Interviewer: The target is UPF0291 protein C4885_07020 from Eubacteriales.

Target sequence: MEKEKIARINALAHKAKTSGLTEAELAERDALRQEYLADIRASMIDQLEHTTVIEPDGTRRKLQVRH

Starting minibinder: DKKRRIIFNQTIPLVGEALDEIEELLKELLKTLKSNAEENVKITVTVTAGGEEIEKVEDDDPNVIVKAAIAAFKKVLEKGKGTANVNFVIVDKD

Designer: All structures and outcomes here are computed, with no measurements behind them.

Interviewer: What happens with binder edits R5M, E21W and L29Y?

Designer: On the binder's first strand, R5 pairs with target I54. On its first helix, E21 forms a salt bridge with target R33, and L29 meets target L48. Predicted affinity falls. M5 keeps the pairing and both rings find contacts, so losing the bridge may be the cost.

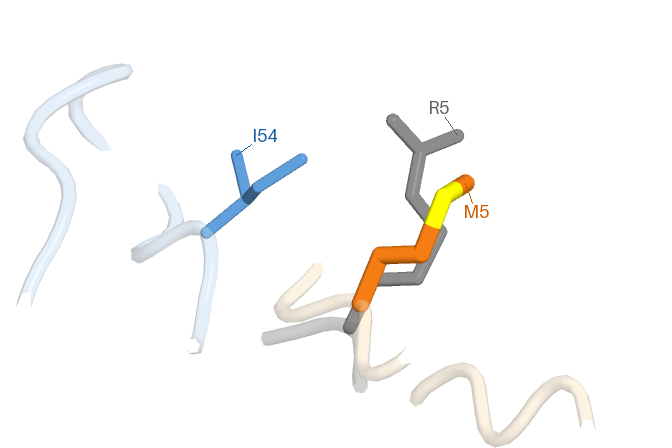
R5M beside target I54, with the old side chain gray, the new orange and target residues blue. These views use one predicted model apiece and draw its polar contacts as dashes; only those that persist from model to model count as bonds in the text.

Interviewer: And the loop edits K2L, R4P and E17D?

Designer: K2 and R4 touch target P56, R4 bridges to target E55, and E17 grazes target A13. Predicted affinity holds steady. The P56 contacts vanish, but binder R5 takes over the bridge, perhaps compensating.

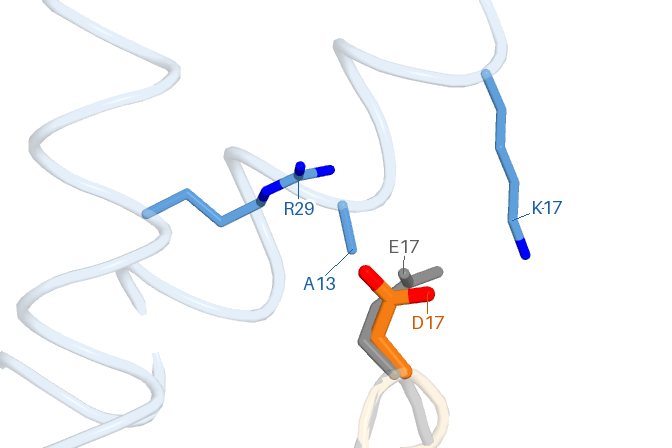
E17D near target A13, K17 and R29.

Interviewer: What about R4Y, I12Y and T32S?

Designer: R4 also touches target V53, strand residue I12 skims target I40, and helix residue T32 meets target L48 and V65. This is expected to reduce affinity. Y12 gains contact, but Y4 loses the bridge and S32 hardly reaches L48, plausibly loosening that hydrophobic patch.

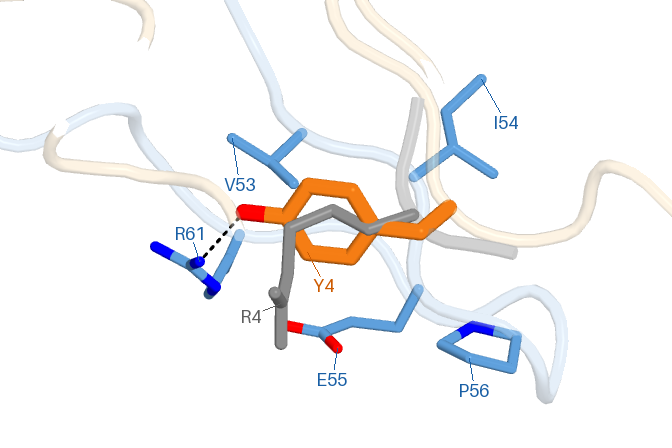
R4Y with target V53, E55 and P56.

Interviewer: Q10K, E17Q and L25M?

Designer: Strand residue Q10 hydrogen-bonds to target S43, E17 is peripheral, and helix residue L25 covers target I40, R41 and M44. Little change is predicted. K10 loses the bond but stays against S43, while M25 shifts toward target L37, apparently an even trade.

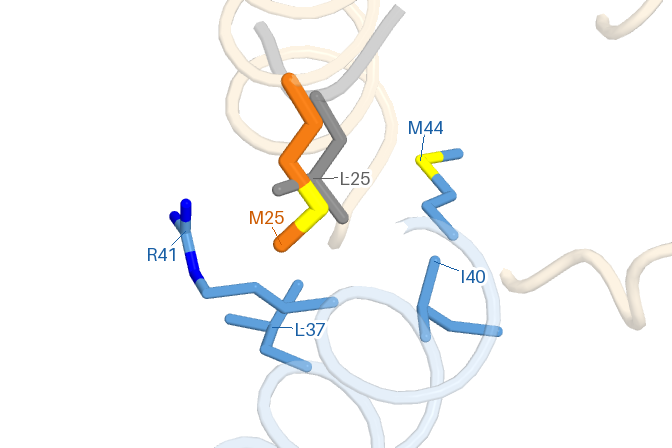
L25M among target L37, I40, R41 and M44.

Interviewer: How do R4D, I7L and F8E fare?

Designer: R4 bridges to target E55. Along the strand, I7 brushes target T51 and T52, and F8 lies against target Q47 and L48. The predicted loss is large. Strand pairing rearranges, and E8 has only a backbone hydrogen bond to Q47. A charge probably suits L48 poorly compared with a nonpolar ring.

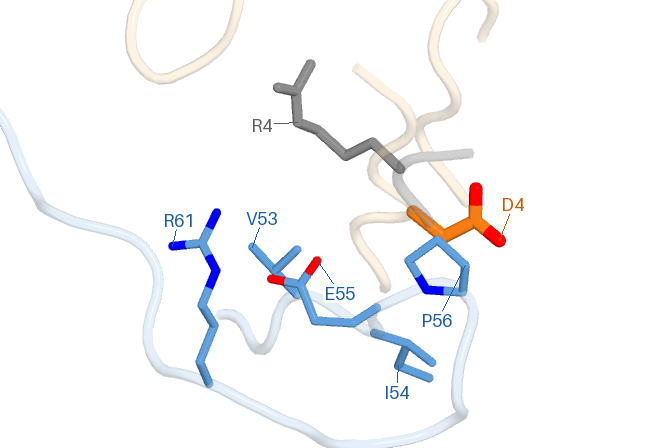
R4D near target I54, E55 and R61.

Interviewer: What of K2R, P13E and L33Q?

Designer: K2 touches target P56, strand residue P13 meets target I6 and Y36, and helix residue L33 rests on target L48. Predicted affinity falls sharply. R2 takes the E55 bridge from binder R4, while E13 and Q33 keep their predecessors' partners. Placing polar groups against hydrophobic residues may be responsible.

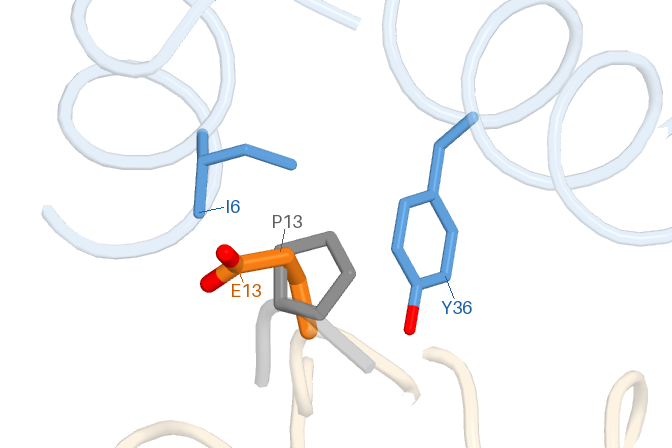
P13E beside target I6 and Y36.

Interviewer: And R5I, F8Y and L33K?

Designer: R5 pairs with target I54, while F8 and L33 share target L48. This variant is expected to reduce affinity greatly. Y8 adds a hydrogen bond to the backbone of target M44, but binder T32 loses its contacts. Lysine's charge beside L48 is a plausible cause, though not an isolated one.

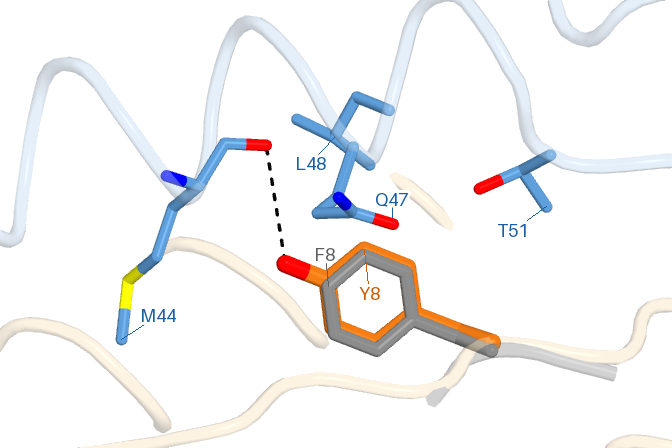
F8Y with target M44, Q47, L48 and T51.

Interviewer: What do Q10D, P13W and L26K do?

Designer: Q10 bonds to target S43, P13 touches target I6, and helix residue L26 grazes target M44. They bring a predicted loss. D10 and W13 retain those partners, while K26 has no stable contact. Proline's rigidity or leucine's hydrophobicity may be missed.

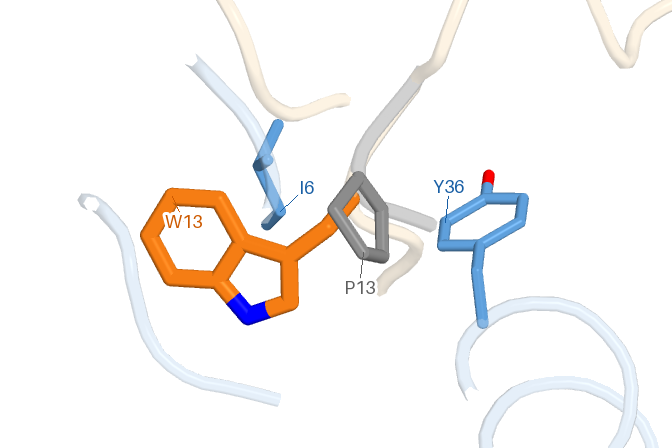
P13W beside target I6 and Y36.

Interviewer: Q10F, E17D and N87T?

Designer: Q10 contacts target S43 and M44, E17 skims target R33, and N87, on the fourth strand, has no lasting contact. Predicted affinity is essentially unchanged. F10 keeps only M44, and a bridge from D17 to R33 may offset the lost hydrogen bonding.

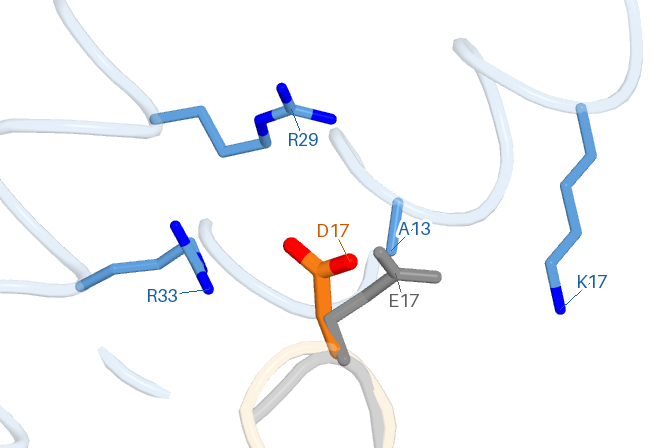
E17D with target A13, K17, R29 and R33.

Interviewer: How about I7M, I12F and T32I?

Designer: I7 lightly touches target T52, I12 brushes target I40, and T32 meets target L48 and V65. Expected affinity stays level. F12 settles against I40 and I32 keeps both partners, so these sites seem to tolerate hydrophobic replacements.

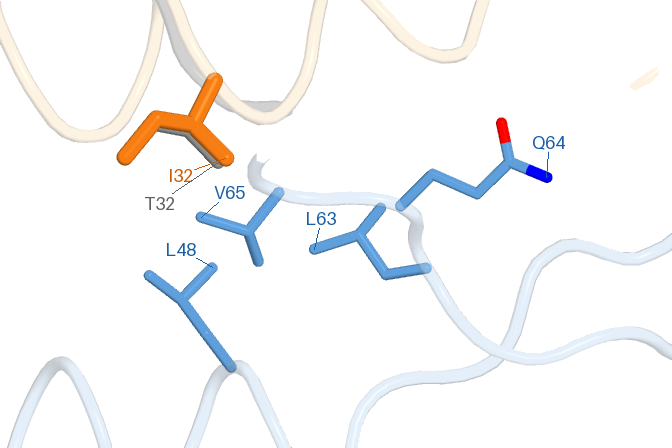
T32I near target L48, L63 and V65.

Interviewer: What follows from L29G, L33I and N36V?

Designer: L29 and L33 touch target L48. Further along the helix, N36 hydrogen-bonds to target R61 and the backbone of target Q64. Affinity is predicted to fall. V36 touches only target L63, and G29 makes little contact. Lost hydrogen bonds or glycine's flexibility could explain it.

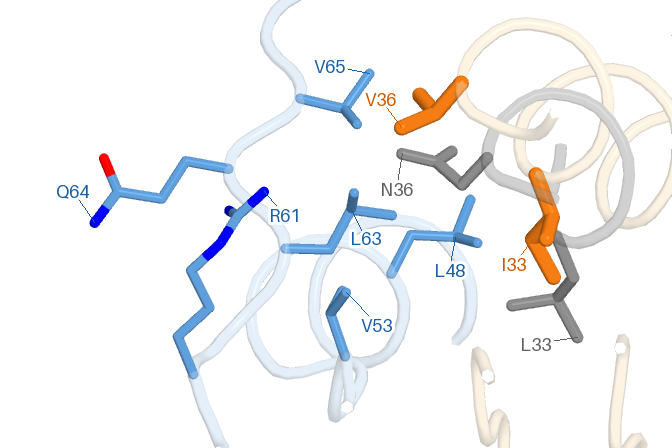
N36V and L33I with target L48, R61, L63 and Q64.

Interviewer: And R5M, E17R and N36P?

Designer: R5 pairs with target I54, E17 lies near target R33, and N36 holds target R61 and Q64. The result is a predicted loss. P36 gives up those bonds and may distort the helix, while R17 approaches target R29, probably adding repulsion.

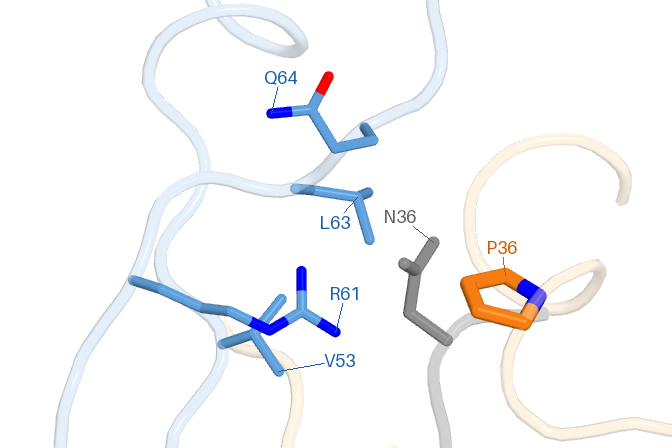
N36P near target R61, L63 and Q64.

Interviewer: What about R5Q, I6F and E21D?

Designer: R5 pairs with target I54, the binder's strand residue I6 meets target V53, and E21 bridges to target R33. Predicted affinity drops. All those contacts survive, leaving the cause unclear, though binder I22 and T32 lose touch with target I40 and V65, respectively.

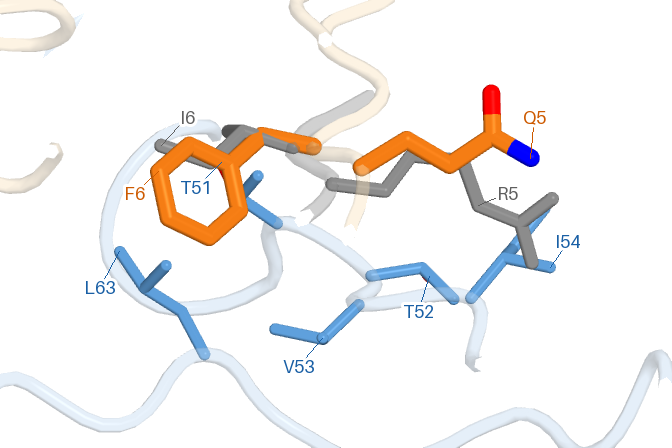
I6F and R5Q by target V53 and I54, with the old binder laid onto the new pose.

Interviewer: E17D, E21D and K67S?

Designer: E17 grazes target A13, E21 contacts target R33 and L37, and K67, on the second helix, has no regular partner. No appreciable change is predicted. Both aspartates bridge to R33, suggesting that shorter acids suffice.

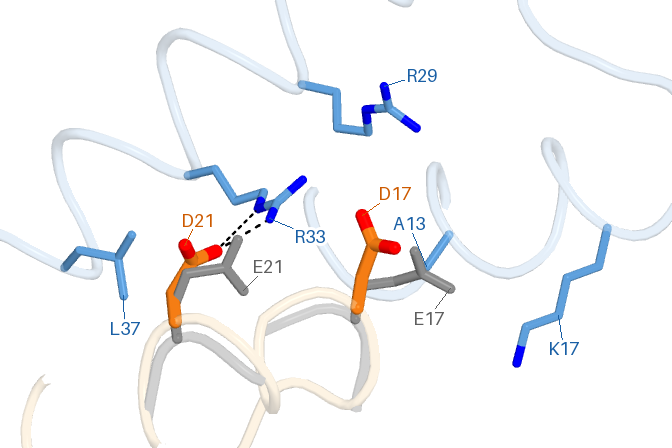
E17D and E21D with target A13, R33 and L37.

Interviewer: How do I7A, L26S and N36L compare?

Designer: I7 and L26 brush target T51 and M44, respectively, while N36 bonds to target R61 and Q64. Predicted affinity falls steeply. L36 lies against target L63 and V65, but leucine lacks the amide's hydrogen-bonding groups, which probably matter here.

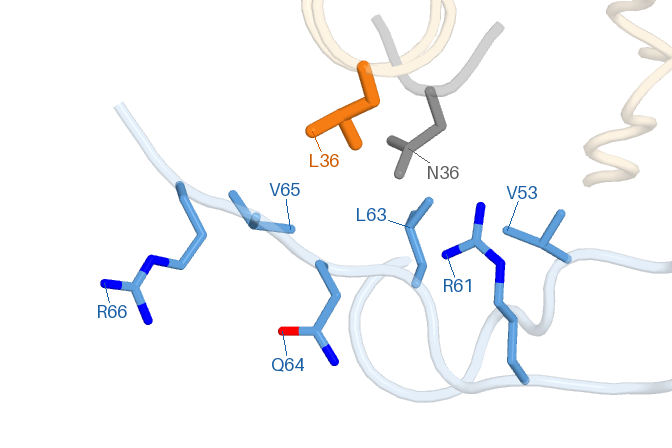
N36L among target R61, L63, Q64 and V65.

Interviewer: What happens with G16P, L29A and T32I?

Designer: Loop residue G16 has no stable partner, L29 touches target L48, and T32 spans target L48 and V65. The variant is expected to enhance affinity and replaces the starting design as the current lead. P16 grazes target N10, A29 largely releases L48, and I32 keeps both partners. Binder Q10, I12 and L26 gain contact with target M44. Proline may stiffen the loop, and alanine may let the helix settle without glycine's flexibility, but no edit earns credit alone.

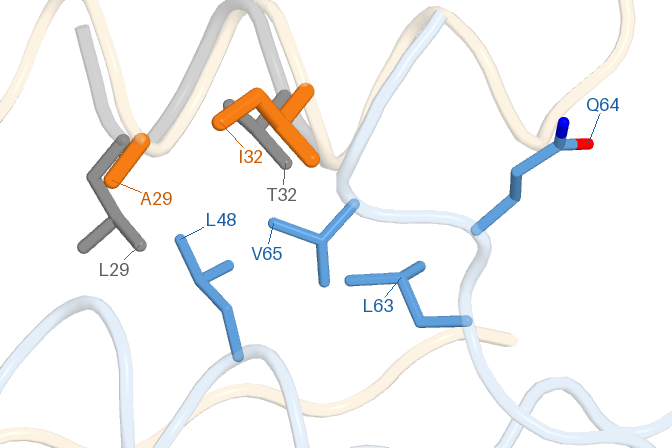
T32I and L29A near target L48, L63 and V65.

Interviewer: On that lead, what about E17A, E21M and N36F?

Designer: E17 now rests on target A13, E21 bridges to target R33, and N36 bonds to target R61 and Q64. A large loss is predicted. M21 cannot form the bridge, and F36 touches only target L63. Nonpolar contact seems a poor substitute for these polar interactions.

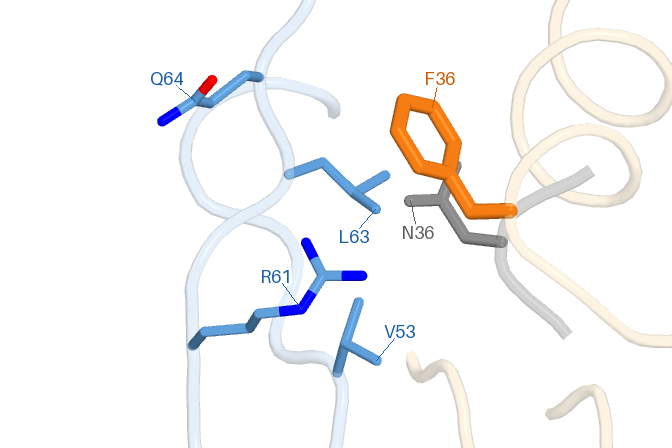
N36F beside target R61, L63 and Q64.

Interviewer: And D1S, I7T and A18E?

Designer: Terminal D1 has no lasting contact, I7 skims target T51 and T52, and loop residue A18 meets target Y36. Predicted affinity rises, making this the current lead. E18 keeps Y36 and bridges to target R33, while binder E17 gains a bridge to target K17. S1 and T7 add no contacts, so charge pairing is the likeliest explanation, though the edits are not tested separately.

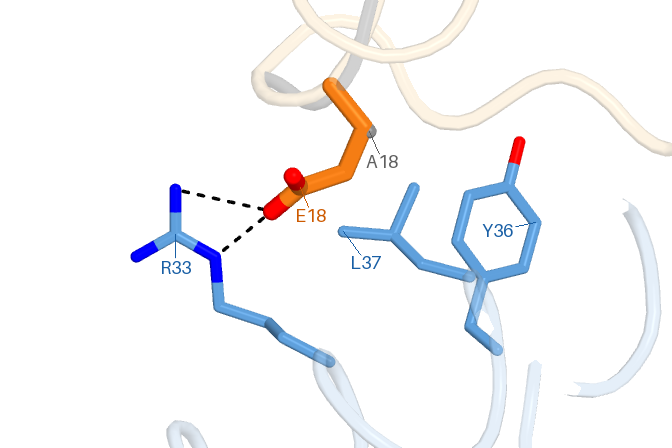
A18E with target R33, Y36 and L37.

Interviewer: Which design comes out best overall?

Designer: The one carrying G16P, L29A, T32I, D1S, I7T and A18E, with a large predicted gain over the start and a confidently modelled interface.

Final sequence: SKKRRITFNQTIPLVPEELDEIEELLKEALKILKSNAEENVKITVTVTAGGEEIEKVEDDDPNVIVKAAIAAFKKVLEKGKGTANVNFVIVDKD

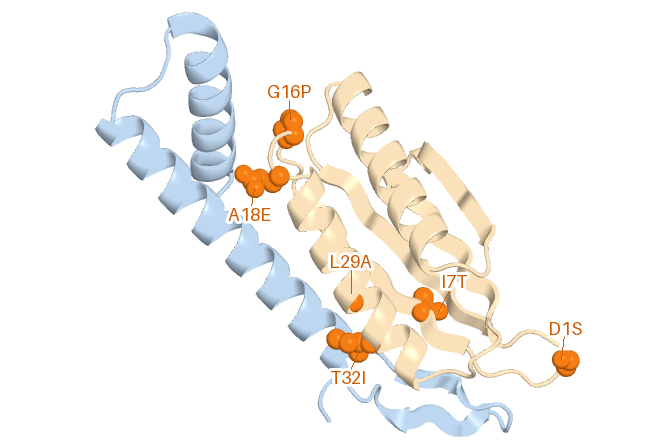
The final complex, with the target pale blue, the binder pale orange and side chains that differ from the start as orange spheres.

Interviewer: What does this target want from a binder?

Designer: The predictions favor a hydrophobic center, with binder F8, I32 and L33 around target L48, and binder L25 and L26 against target M44. Alanine fits at binder position 29. On one side, they favor backbone pairing between binder position 5 and target I54, plus the amide of binder N36 bonding to target R61 and Q64. On the other, they favor binder P13 and V15 by target Y36, proline at 16, and acids at 17, 18 and 21 facing target K17 and R33.

Because the edits come in groups, these preferences are inferences. Still, every variant replacing binder F8, P13, L33 or N36 shows a predicted loss. The predictions argue most strongly against putting polar or charged groups at positions 8 and 33, and against giving up the hydrogen bonds at 36.